Q: The target is a UTRA domain-containing protein from Fusobacterium.

Target sequence: MENSTYVENLEIVKGEKEIIKKLGISKDEEYFKLIRIRKIEGERIIIDKDYIPRKYVANIPLKAAQDSLYEYLENDLGMKISYCTKEITVHKVTDEDRELLDMKDFDMVVVVKSFTYLEGGHLFQYTEARHRPDKFKFIDYAYREKRR

Starting minibinder: DVDFKIVIDGNNRELIVTAEYLPDGRLAIILDVGKLRLVVPFDEDDEEYRIVIQSRREYEDDDVVTKRIISRERIN

A: Every structure and binding outcome discussed here is predicted, with nothing measured.

Q: What does the binder swap V64Q do?

A: Predicted binding is about the same, so the starting design remains the template, the best design so far. In the binder's sixth strand, glutamine loses valine's packing against target Arg147 but keeps the backbone hydrogen bond to target Glu145, which needs no particular side chain.

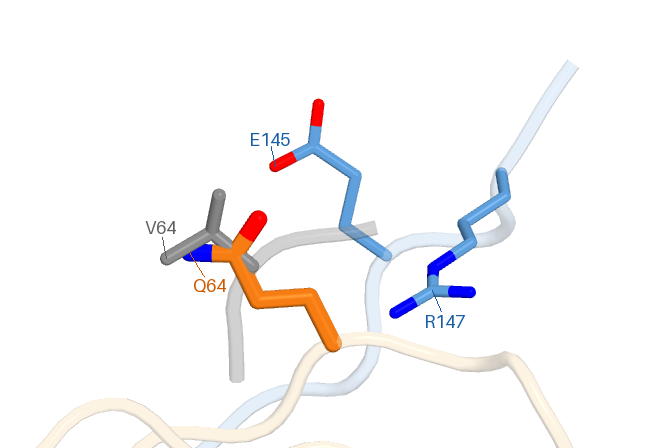
V64Q beside target Glu145 and Arg147, with the old side chain gray, the new one orange and target residues blue. Throughout, dashed lines are the polar contacts of just the one model drawn; the discussion ignores those that don't recur across predictions.

Q: What about N12R+F42N+V65I?

A: This variant is predicted to impair binding. Binder Arg12, in a loop, gains a backbone bond to target Ala142. However, replacing the loop's Phe42 gives up contact with target Thr89, and strand position 65 loses target Arg144. Reduced packing may be the cost, though no swap is isolated.

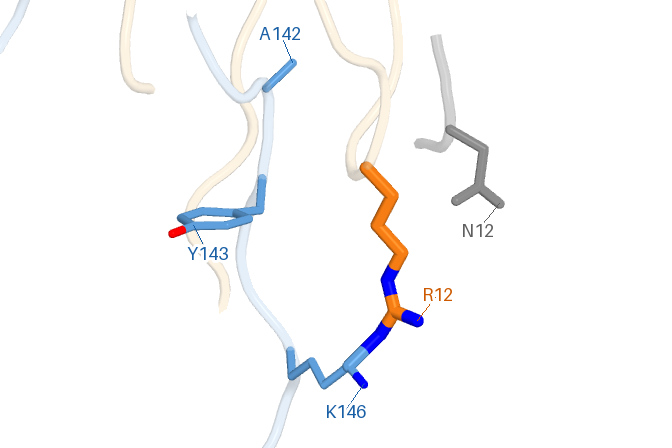
N12R near target Ala142, Tyr143 and Lys146, with the old binder overlaid on the new pose.

Q: And E14M+L27H+R56T?

A: Predicted affinity is far lower. The original strand residues touch target Tyr141, Val90 with Pro133, and Tyr83, respectively. Polar histidine may suit that greasy valine and proline patch poorly, but the variant cannot be placed reliably on the target, leaving the cause uncertain.

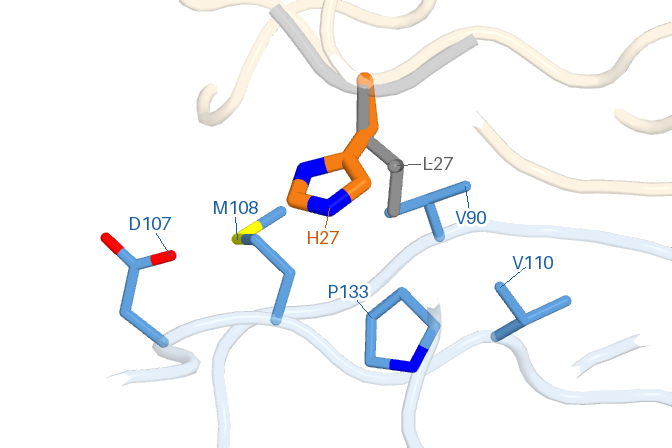
L27H with target Val90, Asp107, Met108, Val110 and Pro133.

Q: How does I51V fare?

A: It comes out about level in the prediction, and the template stays. In the binder's fifth strand, valine keeps the backbone bond to target Ile88 and also rests against that residue. Like isoleucine, it is branched and well suited to a strand.

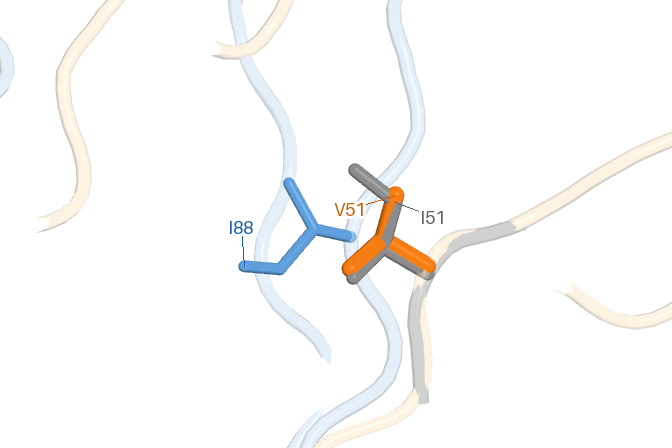
I51V beside target Ile88.

Q: What happens with R68I?

A: It is predicted to boost binding and becomes the template. This sixth-strand position trades a salt bridge with target Asp140 for broader packing, extending from that residue to target Tyr141 and Ala142. A hydrophobic side chain apparently serves this surface better than the charge pair.

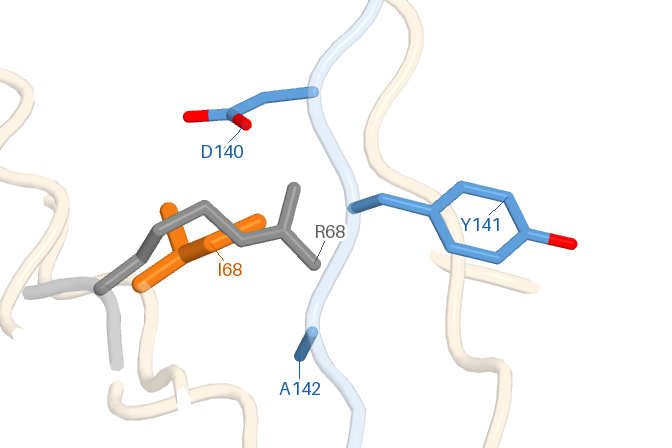
R68I with target Asp140, Tyr141 and Ala142.

Q: From there, what about E14Q+E44L+E60K?

A: The predicted effect is neutral, so none is kept. Binder positions 44 and 60 lose salt bridges to target Lys92 and Arg144. Possibly in compensation, the binder's loop residue Leu44 reaches target Val90, and its Gln14 hydrogen-bonds to target Tyr141.

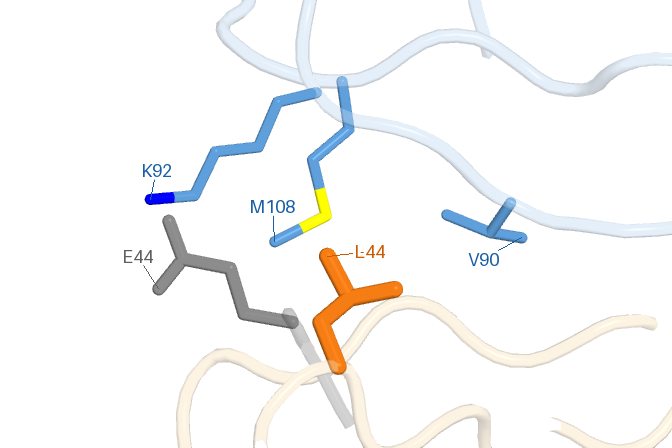
E44L with target Val90, Lys92 and Met108.

Q: And I51D?

A: This swap is predicted to diminish binding greatly. The backbone bond to target Ile88 disappears, and aspartate only grazes target Ile88 and Thr89. Unlike the tolerated valine, aspartate is charged and a poor strand former, so it probably disrupts the strand pairing.

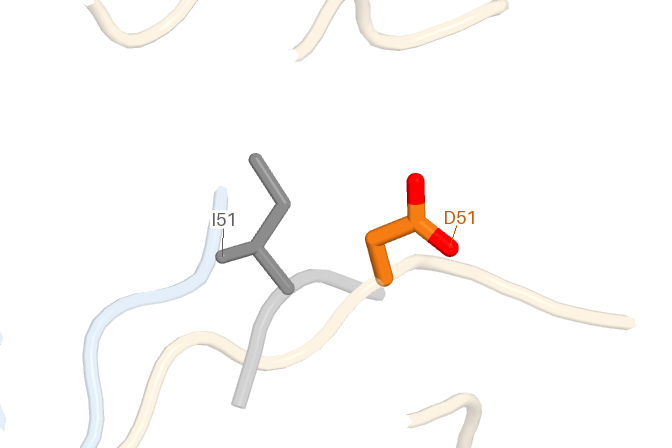
I51D, with the old binder overlaid on the new pose and no target residue near enough to draw.

Q: What does V64A do?

A: Predicted affinity hardly moves, and the template keeps valine. Like glutamine, alanine loses contact with target Arg147 while preserving the backbone bond to target Glu145, suggesting that this side chain contributes little.

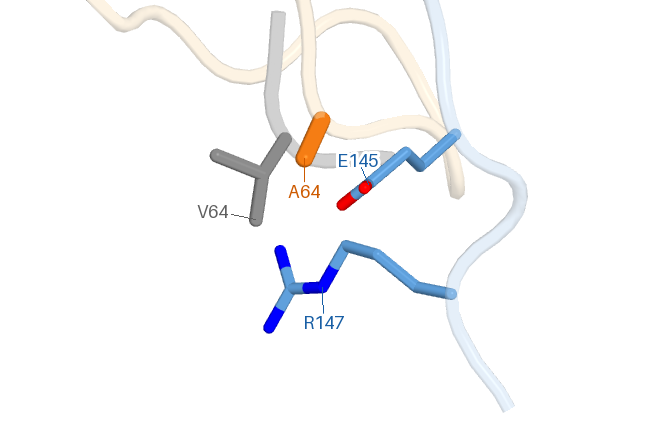
V64A beside target Glu145 and Arg147.

Q: How about E44S+V64D+T66F?

A: The prediction is roughly a tie, leaving the template unchanged. Binder Ser44 still touches target Lys92 without the salt bridge, and binder Asp64 keeps its backbone bond to target Glu145 despite their like charges. In the sixth strand, binder Phe66 lies against target Tyr143 but lacks threonine's side-chain hydrogen bond.

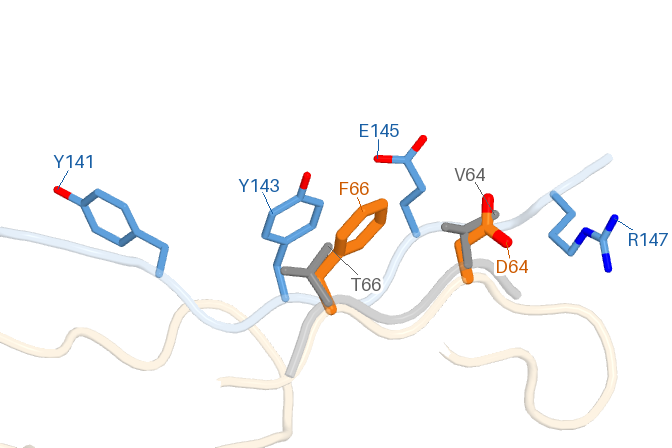
V64D+T66F with target Tyr141, Tyr143, Glu145 and Arg147.

Q: And I8L+E44R+D45G?

A: This variant comes out ahead in the prediction and becomes the template. The binder loop gives up its salt bridges to target Lys92, and its new Arg44 pairs with target Asp107 while still touching target Met108. First-strand position 8 only brushes target Ala142, before and after. The new charge pair plausibly helps, but the swaps are not tested separately.

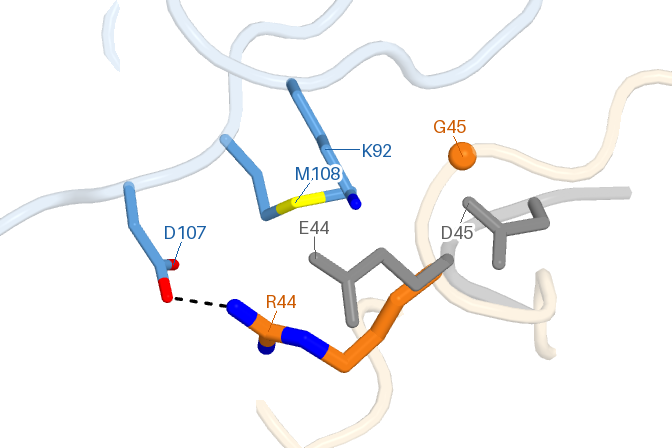
E44R+D45G with target Lys92, Asp107 and Met108.

Q: What comes of I16T?

A: Predicted binding is essentially unchanged, so isoleucine stays. Both branched side chains lean against target Lys137 from the binder's second strand, and the added hydroxyl seems tolerated.

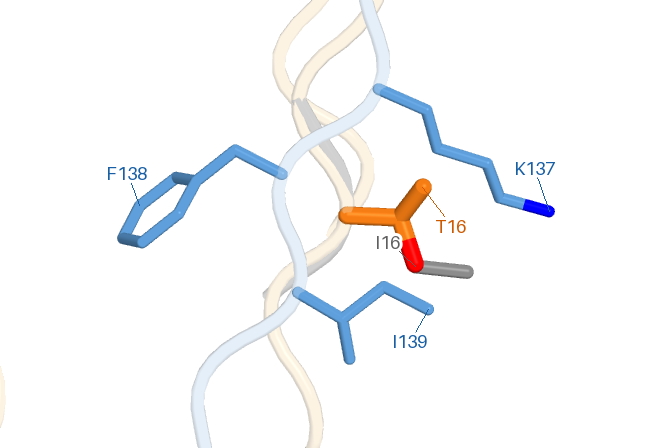
I16T with target Lys137, Phe138 and Ile139.

Q: And R13G?

A: It makes little predicted difference and is not adopted here. This binder loop position bonds to target Ala142 through its backbone, which glycine does as arginine did.

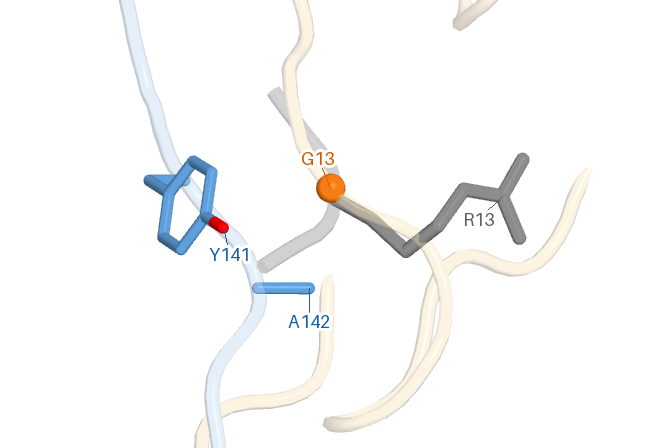
R13G beside target Tyr141 and Ala142.

Q: What about V17P+R44P+I53V?

A: The predicted effect is negative. Proline has no amide hydrogen, and second-strand position 17 loses its backbone bond to target Phe138. Binder Pro44 cannot form the salt bridge to target Asp107, and the binder's shorter Val53 no longer reaches target Phe138. Any of these losses could contribute.

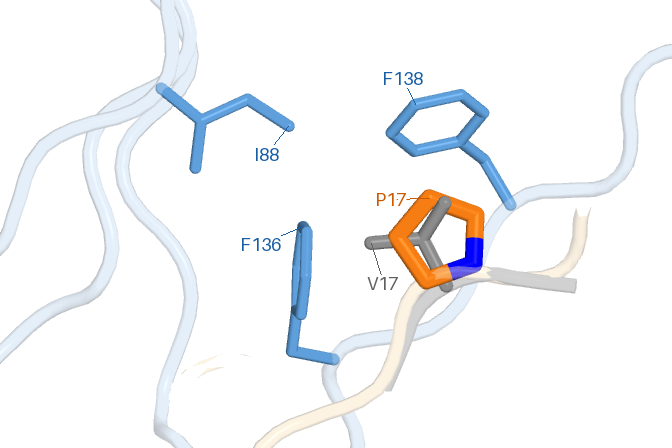
V17P with target Ile88, Phe136 and Phe138.

Q: How does I29L+E60H+D62E do?

A: It comes out behind in the prediction. In the third strand, binder Leu29 keeps target Ile88 and Val110 but loses Val90. Binder His60 drops the salt bridge to target Arg144, while position 62 retains its backbone bond to target Arg147. The earlier variant containing E60K tolerates losing that bridge, which tentatively points to side-chain shape at 29.

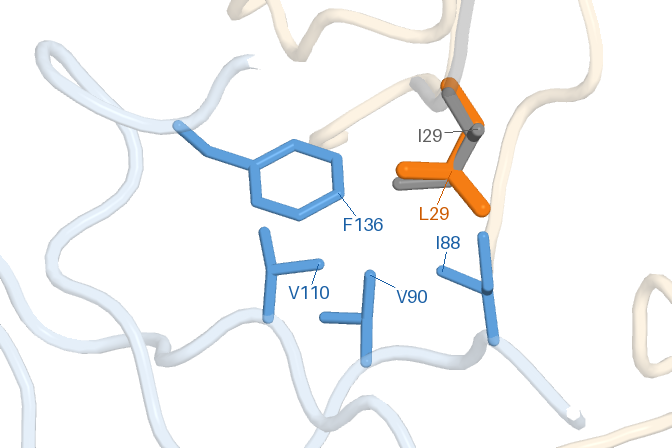
I29L with target Ile88, Val90, Val110 and Phe136.

Q: And N11D?

A: Predicted affinity is similar, so the template stands. This binder loop residue loses its hydrogen bond to the backbone of target Arg144 and merely skims target Ala142, suggesting that the bond is dispensable.

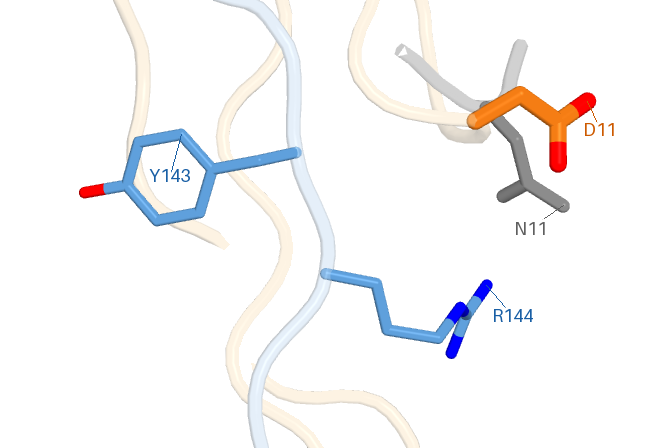
N11D near target Tyr143 and Arg144.

Q: What happens with R13G+L27I+T66Y?

A: It is predicted to improve binding and becomes the template. Binder Ile27 adds target Met108 to its hydrophobic contacts. Binder Tyr66 keeps threonine's hold on target Tyr143, spreads over target Asp140 and Tyr141, and hydrogen-bonds to that aspartate, as the earlier phenylalanine cannot. R13G alone is neutral, so the other swaps likely matter more, in unknown shares.

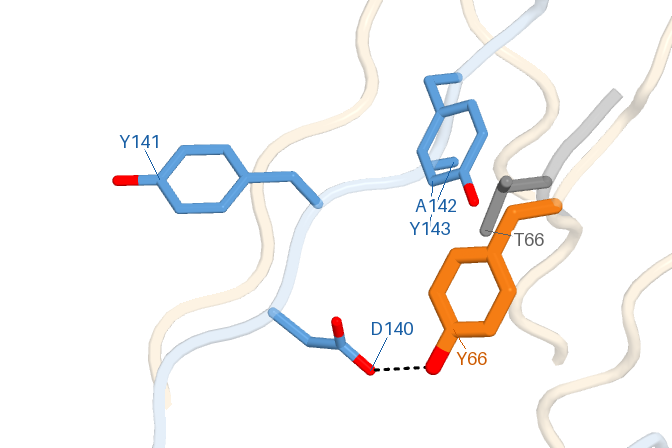
T66Y with target Asp140, Tyr141, Ala142 and Tyr143.

Q: And V17T+I68T+R72Y?

A: Predicted affinity is lower. Binder Thr17 keeps its backbone bond to target Phe138 but stops packing against it. Binder Thr68 exchanges packing across target Asp140 to Ala142 for a hydrogen bond to the backbone of target Tyr141. Position 72 makes no lasting contact either way, so lost hydrophobic contact at 17, 68 or both is the likely cause.

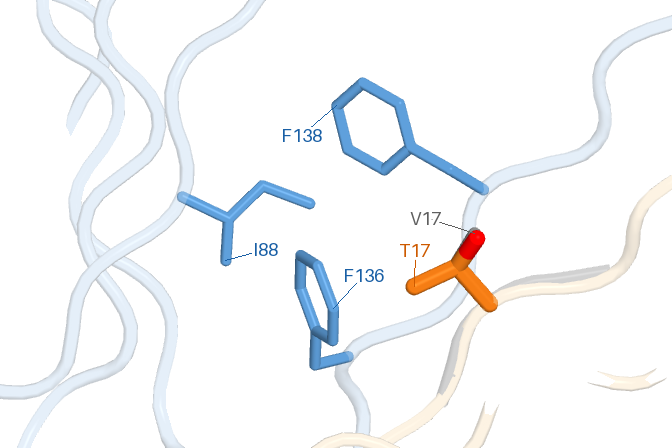
V17T with target Ile88, Phe136 and Phe138.

Q: Which design is best overall?

A: The one carrying I8L+R13G+L27I+E44R+D45G+T66Y+R68I, which comes out far ahead of the start in the prediction, with a confidently modelled interface.

Its sequence: DVDFKIVLDGNNGELIVTAEYLPDGRIAIILDVGKLRLVVPFDRGDEEYRIVIQSRREYEDDDVVYKIIISRERIN

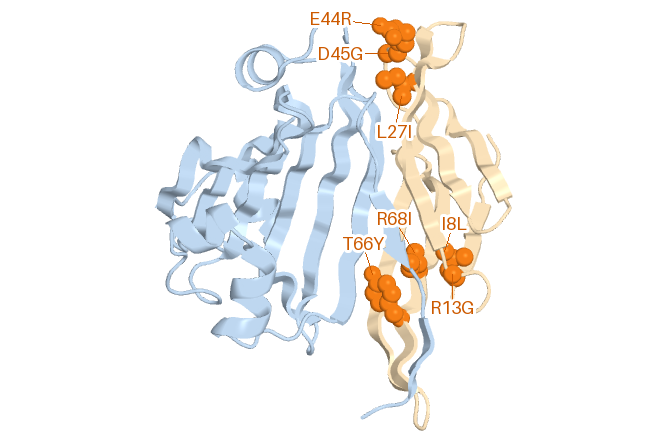
The final complex, with the target pale blue, the binder pale orange and side chains that differ from the start as orange spheres.

Q: What does this target want from a binder?

A: The predictions favor extensive backbone pairing: binder positions 15 and 17 with target Asp140 and Phe138, positions 51 to 57 with target Ile88 back to Ser82, and positions 64 and 66 with target Glu145 and Tyr143.

On that frame, they favor branched hydrophobic side chains: binder Val17 and Ile53 against target Phe138, binder Ile27 and Ile29 around target Val90, and binder Ile68 over target Asp140 to Ala142. Position 51 accepts isoleucine or valine. Tyrosine at 66 and arginine at 44, facing target Asp140 and Asp107, are supported only as parts of combined swaps. Binder positions 11, 13, 16 and 64 tolerate the changes tried.

The predictions argue strongly against aspartate at 51. With less certainty, since other swaps come along, they also disfavor proline at 17, leucine at 29, and polar replacements at 17, 27, 42 and 68.